# Mutations at the interface of a minibinder and a nucleotidyltransferase

A tyrosine projecting from a helix marks this site on a nucleotidyltransferase from Cyanobacteriota, amid a mix of aromatic, polar and charged side chains. All structures and outcomes here are computed predictions, and binding has not been measured.

Target sequence: MSRSIQLYLKDILNSIRKIKQYMSHKTQSELLEDEQAFDAVVYNLQIIGEATKKIPEDIRNRQSQIEWKNIIGIRNIITHAYFSIDDEVVWDIIQTKLDPLQSCIETILETENLENNIE

Starting minibinder, 74 residues: SPMTREELIQLVERKKQELLQAVRSGKSREEILEAYNEAFDAFLQLANEAGDPQKALEMFFKMKKEFLEELKKQ

Folding the sequences together gives this model.
Amino acid sequence: MSRSIQLYLKDILNSIRKIKQYMSHKTQSELLEDEQAFDAVVYNLQIIGEATKKIPEDIRNRQSQIEWKNIIGIRNIITHAYFSIDDEVVWDIIQTKLDPLQSCIETILETENLENNIE
Amino acid sequence: SPMTREELIQLVERKKQELLQAVRSGKSREEILEAYNEAFDAFLQLANEAGDPQKALEMFFKMKKEFLEELKKQ
Repeated sequence: MSRSIQLYLKDILNSIRKIKQYMSHKTQSELLEDEQAFDAVVYNLQIIGEATKKIPEDIRNRQSQIEWKNIIGIRNIITHAYFSIDDEVVWDIIQTKLDPLQSCIETILETENLENNIE
Repeated sequence: SPMTREELIQLVERKKQELLQAVRSGKSREEILEAYNEAFDAFLQLANEAGDPQKALEMFFKMKKEFLEELKKQ
């Protein structure tokens, strides 16, 4: 696996970490009322989607528990939610997708013979 | 050839204005989403290639606010 793929994997983990920090000690309504935190979460979700596109398909196929199409399509999902003003979509992504994705990326870094050090 | 930081800031601003103009002129949802994606690609270039992620985030917040305000007028 190339160094650039390792960097994309680490970018995904870093963006998940940032989202969890912005979510720290917040309910759904508290997040939606904090415009800066919400915008930072949305921004980082889109970064995750773009970085996931860079993971080779063969690596993604070895992790079939993840619905990769939904992760890769996060930017389109979020922008469609802007038209419908549907904040529940963002909350659902945070609550159901981030922990499985984090575990998956950590597994890829370990099993695909990559460095596990995110410095 | 690589763009300078100032050129990337100008690119981001131009893509934002193209997005807002697409909304104001009543472009299709697909055309507006394409303009949004182009603007977001410019934010990523500013963050990664110019090494200025804080500026990119600040510009994204401003664009998102203006974009949503413009959508409400529809």

The binder meets the target through its second and third helices. Each mutant is made from, and compared with, the current lead, initially the starting design. Target residues are identified as such, and all others belong to the binder.

## 1. A47Q

A47Q is predicted to improve binding. The alanine, on helix 2, hardly reaches target Y43, whereas the longer glutamine forms a hydrogen bond with it. That added polar contact probably explains the gain, and the mutant becomes the current lead.

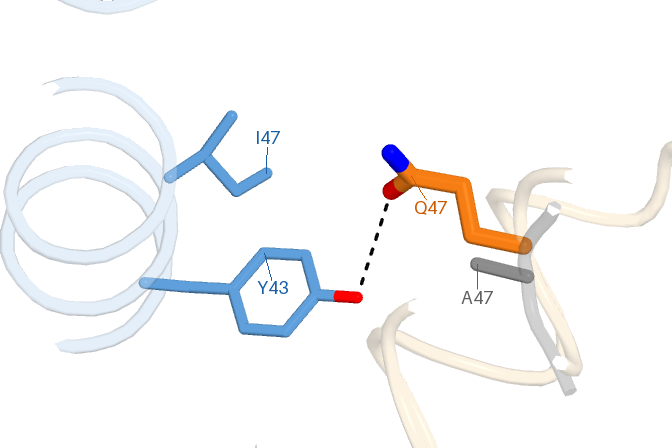
A47Q beside target Y43 and I47, with the old side chain gray, the new one orange and target residues blue. Only one of the repeated predictions is pictured each time, with dashes for its possible hydrogen bonds; the description keeps to bonds found in a majority of the models.

## 2. F40P and L71V

The F40P and L71V mutant underperforms in silico. In the lead, F40 on helix 2 lies against target Y43, Q46 and R75, and L71 on helix 3 meets target Y82 and F83. The mutant cannot be placed reliably. Proline may distort the helix, but the shorter valine could also contribute.

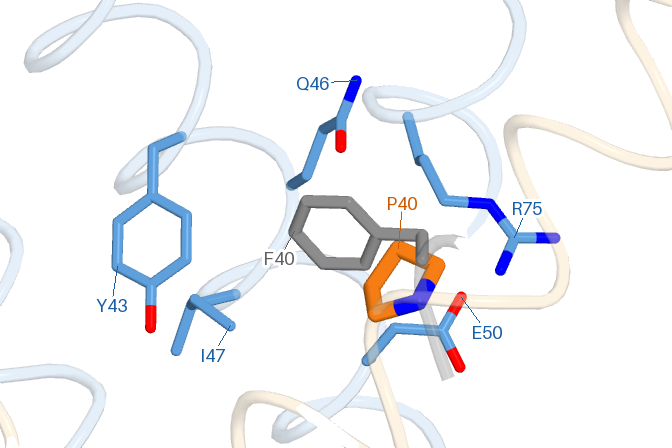
F40P with target Y43, Q46, I47, E50 and R75.

## 3. F61Q and F67M

The calculation disfavors F61Q with F67M. On helix 3, F61 covers target Q36, D39 and A40; glutamine retains packing with target D39 and hydrogen-bonds to the backbone of target Q36. Residue 67 shifts from target Y82 to target F83, while L33 and Y36 lose some packing. The new bond apparently cannot offset these losses.

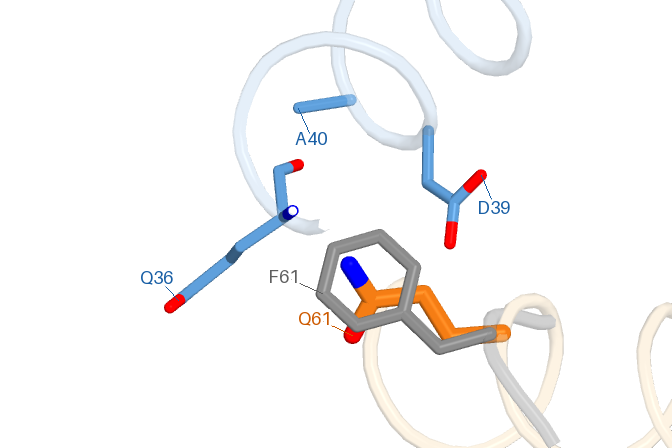
F61Q next to target Q36, D39 and A40.

## 4. N37D and F60W

Together, N37D and F60W are predicted to weaken binding. Residue 37 on helix 2 trades hydrogen bonding and packing with target R75 for a salt bridge. On helix 3, tryptophan keeps the contact F60 makes with target Y43 but loses target V42. Y36 and L68 also lose packing, perhaps because the larger ring shifts the binder.

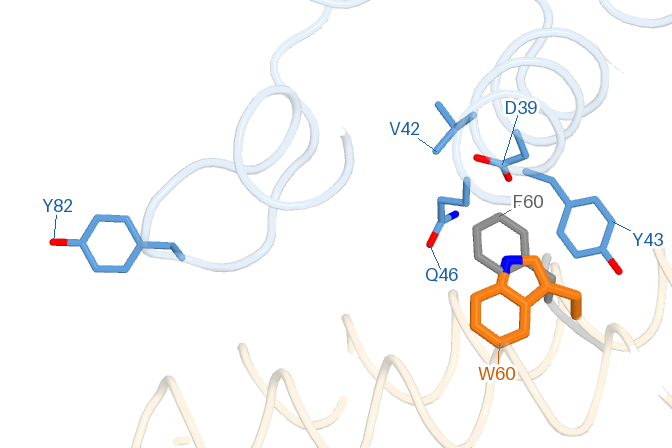
F60W among target D39, V42, Y43, Q46 and Y82.

## 5. R29I and F67Y

R29I combined with F67Y is strongly disfavored by the calculation. In the lead, R29 on helix 2 rests against target F83, and F67 against target Y82. No dependable binding geometry emerges for the mutant, so the effects of the shorter, branched isoleucine and the added hydroxyl remain unresolved.

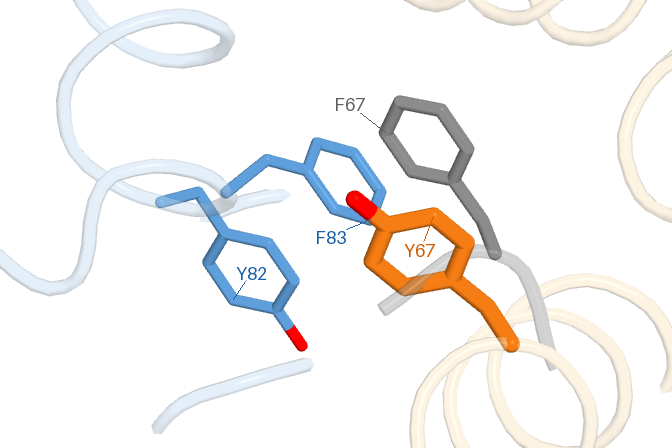
F67Y alongside target Y82 and F83.

## 6. Q47W

Q47W is predicted to impair binding severely. It replaces the amide that hydrogen-bonds to target Y43 with a large, rigid ring system. The binder's placement becomes uncertain, but poor accommodation of that bulk is a plausible cause.

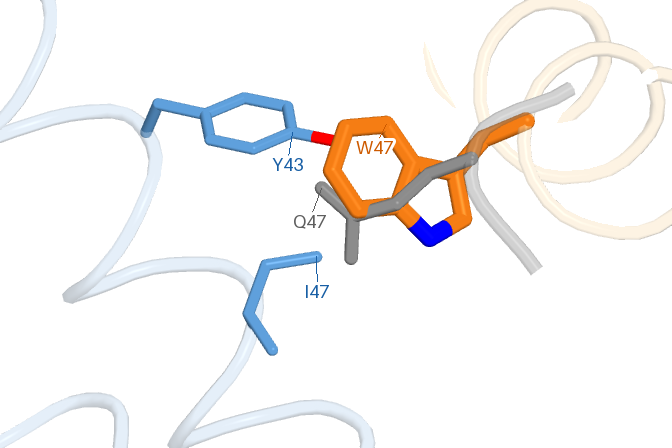
Q47W near target Y43 and I47.

## 7. F40D

F40D underperforms by a wide margin in silico. The ring that contacts target Y43, Q46 and R75 gives way to a short, charged side chain, and no trustworthy arrangement of the complex results. Aspartate probably covers this surface poorly and is costly to bury, even near an arginine.

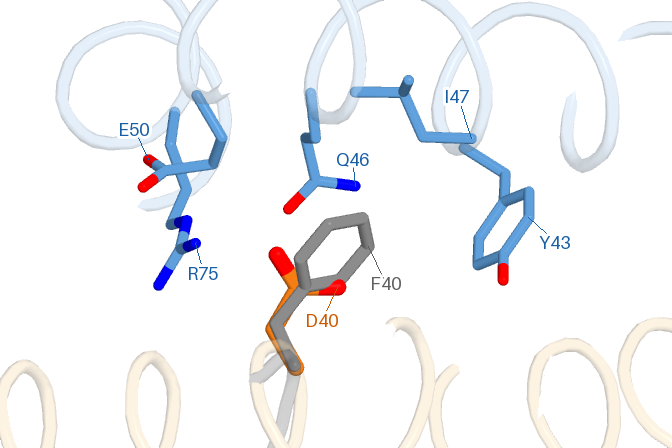
F40D superimposed on the earlier design's pose, with target Y43, Q46, I47, E50 and R75.

## 8. L33I and F43I

L33I and F43I together are predicted to strengthen binding greatly. Both lie on helix 2. I33 keeps the leucine's contacts with target T79 and F83 and adds target H80, while I43 settles against target Y43, which F43 only grazes. The isoleucines seem to fit more closely, although their contributions cannot be separated. Both join Q47 in the current lead.

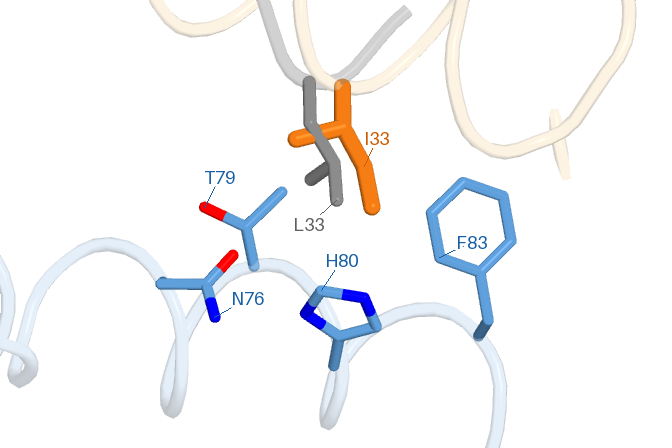
L33I with target N76, T79, H80 and F83.

## 9. A56V

A56V is disfavored by the calculation. At this helix 3 position, alanine and valine alike make only marginal contact with target Y43, so the contacts do not explain the result. Valine's lower helix propensity is one possibility.

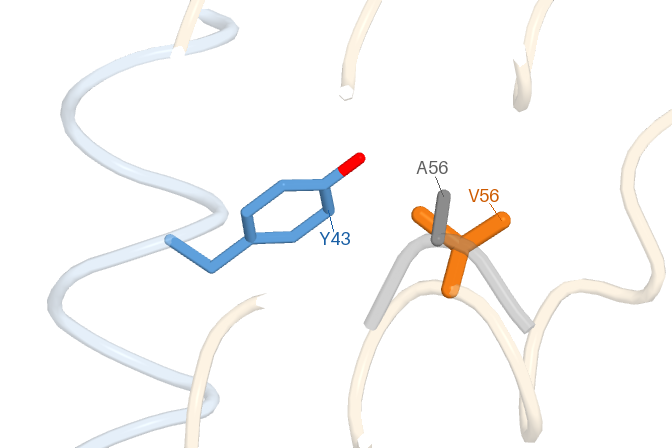
A56V and target Y43.

## 10. Y36V and L71I

A large weakening of binding is predicted for Y36V with L71I. Y36 on helix 2 hydrogen-bonds to target Q46 and Y82 and lies against target R75, T79 and Y82; valine reaches only target T79. I71 lacks the leucine's steady contact with target F83, and L68 loses target Y82. New contacts from N37 and F60 appear insufficient to compensate.

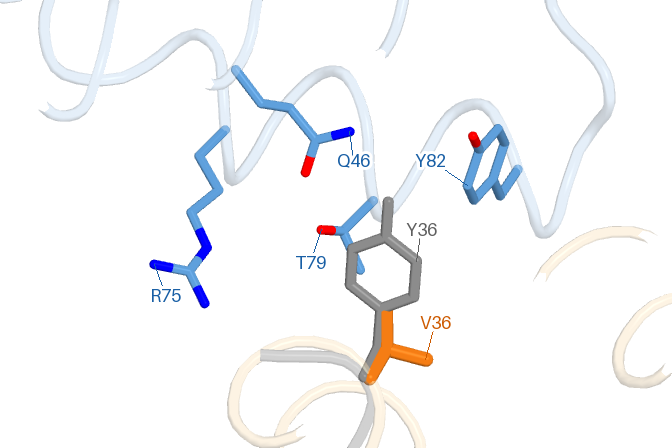
Y36V amid target Q46, R75, T79 and Y82.

## 11. Y36V and F67W

Paired with F67W, Y36V again underperforms heavily in silico. Valine retains only target T79. Tryptophan extends the reach of residue 67 from target Y82 to include target F83, but I33, F60 and L68 all lose packing. Removal of the tyrosine is the likely common cause in this mutant and the last, though neither isolates it.

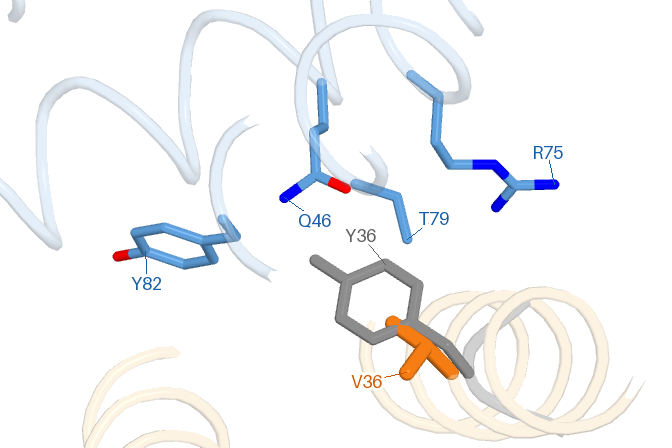
Y36V in this mutant, with target Q46, R75, T79 and Y82.

## 12. I33A and F40N

I33A with F40N is predicted to impair binding. Alanine gives up target T79, H80 and F83 and touches target Y82 instead. Asparagine replaces the broad packing of F40 with a hydrogen bond to target Q46, while Y36 loses its own bond to that residue. Reduced nonpolar coverage probably outweighs the contacts gained.

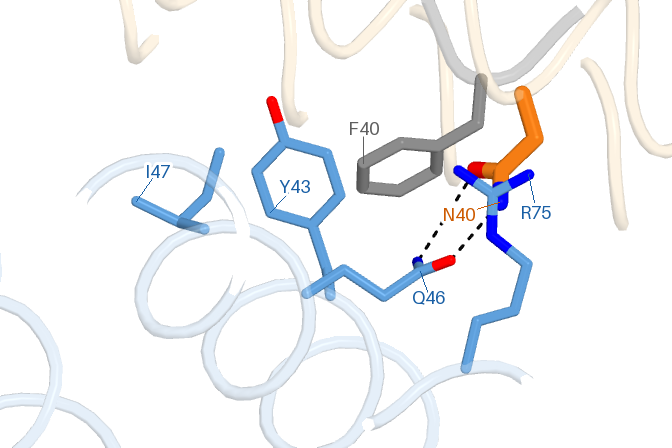
F40N facing target Y43, Q46, I47 and R75.

## 13. R29K and I33V

R29K and I33V leave predicted binding essentially unchanged. Lysine preserves the positive charge and the contact with target F83, adding target H80. Valine, branched near the backbone like isoleucine, still meets target T79, H80 and F83. This similar chemistry may explain the tolerance, and the current lead keeps R29 and I33.

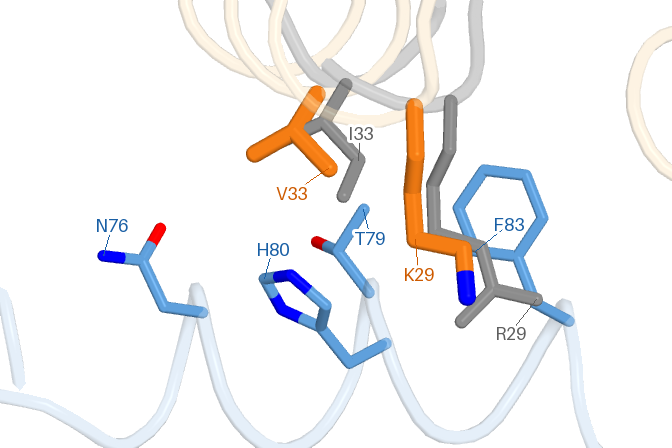
I33V and R29K beside target N76, T79, H80 and F83.

## 14. N37D and F60M

The calculation disfavors the combination of N37D and F60M. Aspartate exchanges the hydrogen bond to target R75 for a salt bridge. Methionine holds target Y43 but not target V42, and Y36 loses its bond to target Y82. As in mutant 4, either the new charge or the reduced packing at position 60 could be responsible.

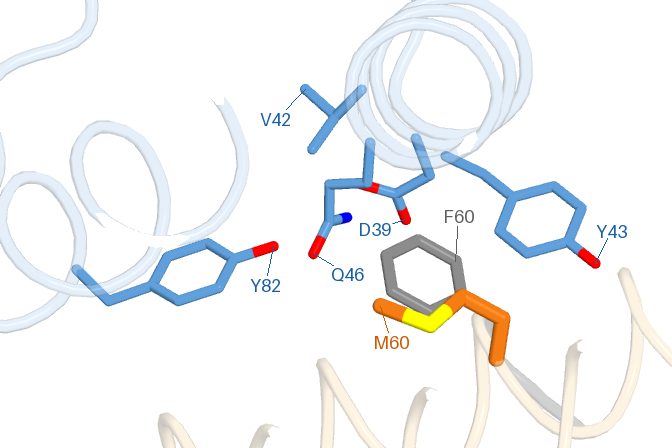
F60M with target D39, V42, Y43, Q46 and Y82.

## 15. I33M

I33M underperforms the current lead in silico. Methionine maintains contact with target T79 and H80 but loses target F83, and the bond between Y36 and target Y82 disappears. A compact, branched side chain seems to suit this patch better than a long, flexible one.

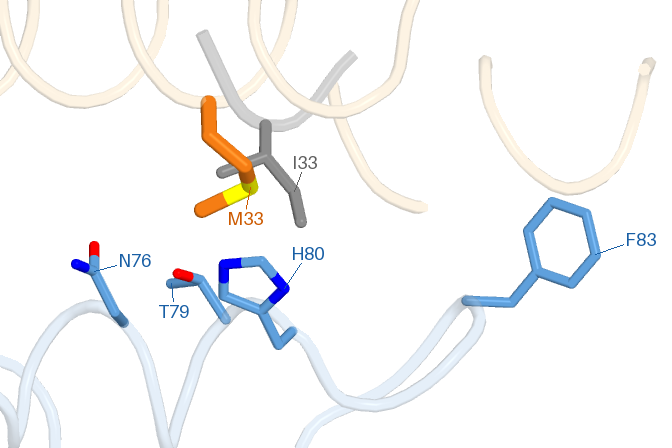
I33M near target N76, T79, H80 and F83.

## 16. F40L

F40L is predicted to weaken binding. Leucine still contacts target Y43, Q46 and R75, and R29 gains a hydrogen bond to target H80. However, Y36 loses its packing with target R75 and its bond to target Y82. The F40 ring may therefore help seat the neighboring tyrosine as well as cover the target.

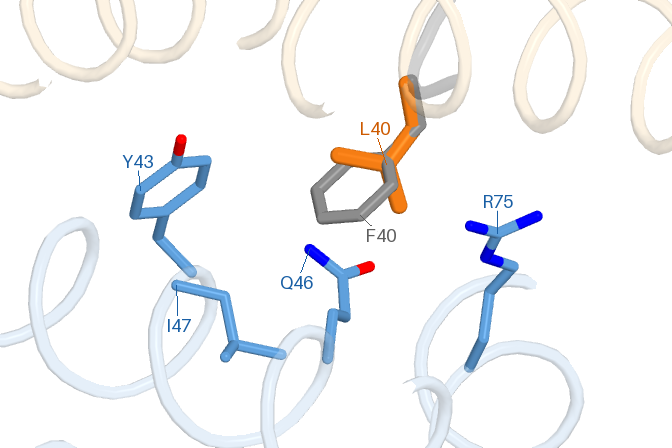
F40L alongside target Y43, Q46, I47 and R75.

## 17. D41Q and L57I

The D41Q and L57I mutant outperforms the current lead in silico. D41 on helix 2 forms a salt bridge with target R75 but sits near the negative charge of target E50. Glutamine gives up the bridge and hydrogen-bonds to target E50. On helix 3, I57 keeps the leucine's contacts with target A40 and Y43, while F40 gains target E50 and F60 gains target Q46. Relief of repulsion is a plausible explanation, although L57I may contribute. Both mutations are carried forward.

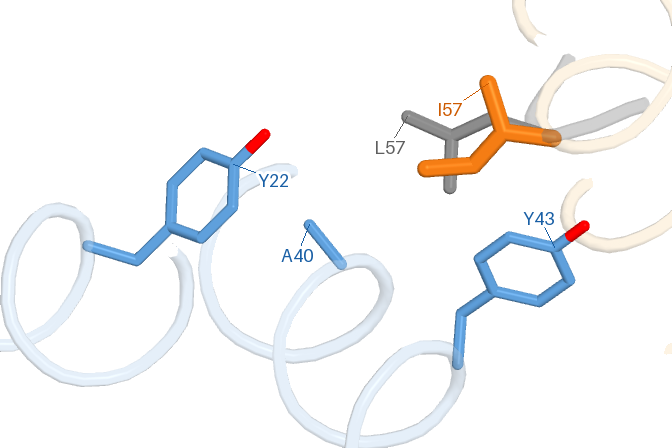
L57I with target Y22, A40 and Y43.

## 18. R29A and A56T

R29A with A56T is sharply disfavored by the calculation. Alanine removes the long side chain that lies against target H80 and F83, and threonine adds a polar branch where A56 scarcely meets target Y43. The modelled complex is too uncertain to show which change matters.

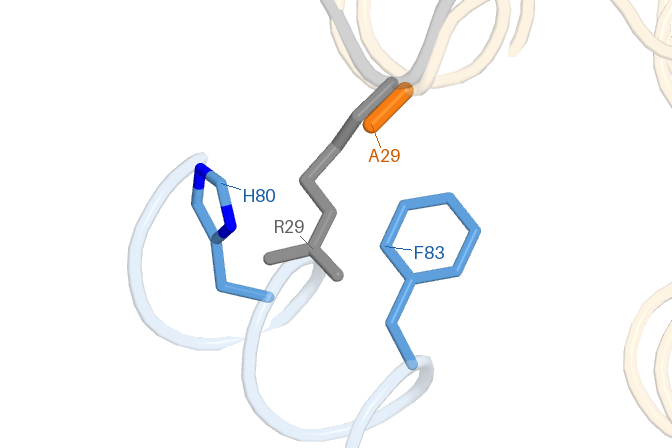
R29A next to target H80 and F83.

## 19. R29K and F60L

R29K and F60L are predicted to impair binding greatly. Lysine keeps target H80 and F83 and adds a hydrogen bond to the histidine. Leucine retains target Y43 but loses target V42 and Q46, and Y36 and L44 also lose contacts. Because R29K is tolerated in mutant 13, F60L is the likelier cause, though the backgrounds differ.

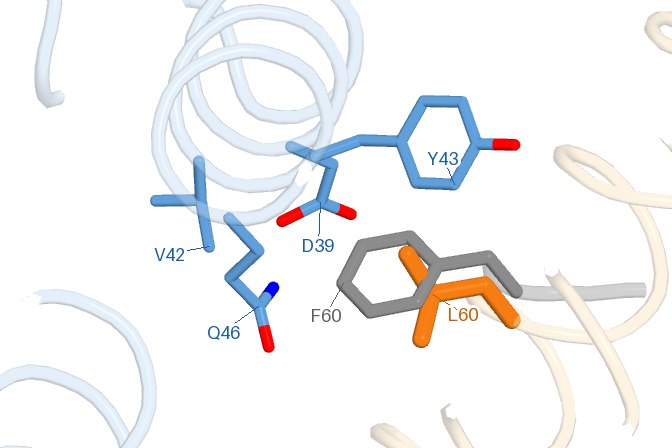
F60L among target D39, V42, Y43 and Q46.

## What the predictions favor

The best design overall is mutant 17, which carries L33I, D41Q, F43I, A47Q and L57I. It far outperforms the starting design in silico, and its interface is predicted with confidence.

Final sequence: SPMTREELIQLVERKKQELLQAVRSGKSREEIIEAYNEAFQAILQLQNEAGDPQKAIEMFFKMKKEFLEELKKQ

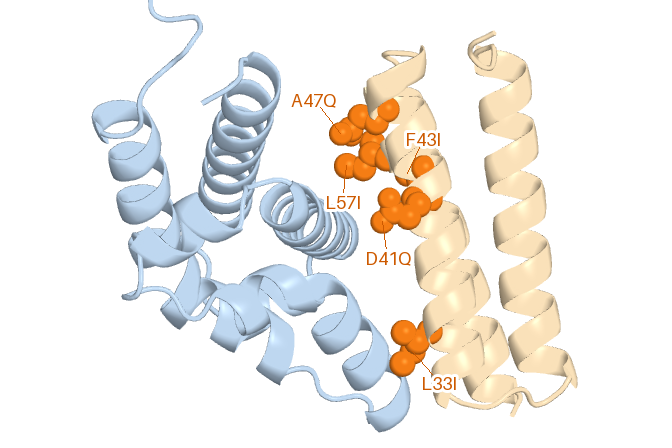
The whole final complex, with the target pale blue, the binder pale orange and side chains that differ from the start as orange spheres.

The predictions favor an aromatic core on the binder face. F40 and F60 lie against target Y43 and Q46, while Y36 links target Q46 and Y82 through hydrogen bonds. The evidence is most direct for F40, where even leucine alone is disfavored; support for Y36 and F60 comes from paired mutations.

Around this core, compact nonpolar side chains are preferred. Isoleucine at position 33 fits target T79, H80 and F83, with valine tolerated alongside R29K, and I43 and I57 adjoin target Y43. Neutral glutamines at positions 41 and 47 supply hydrogen bonds to target E50 and Y43, respectively. The best design also retains a long, basic residue at position 29, the rings of F61 and F67, L71 against target F83, and a salt bridge from K64 to target D39 that no mutation tests.

The calculation disfavors replacing the core aromatics, as well as methionine at position 33, tryptophan at 47 and valine at 56. Designs with aspartate at 37 or 41 also rank below their amide-bearing counterparts, although other mutations accompany those comparisons. On this target, a new salt bridge or hydrogen bond appears unlikely to repay the loss of well-fitted packing.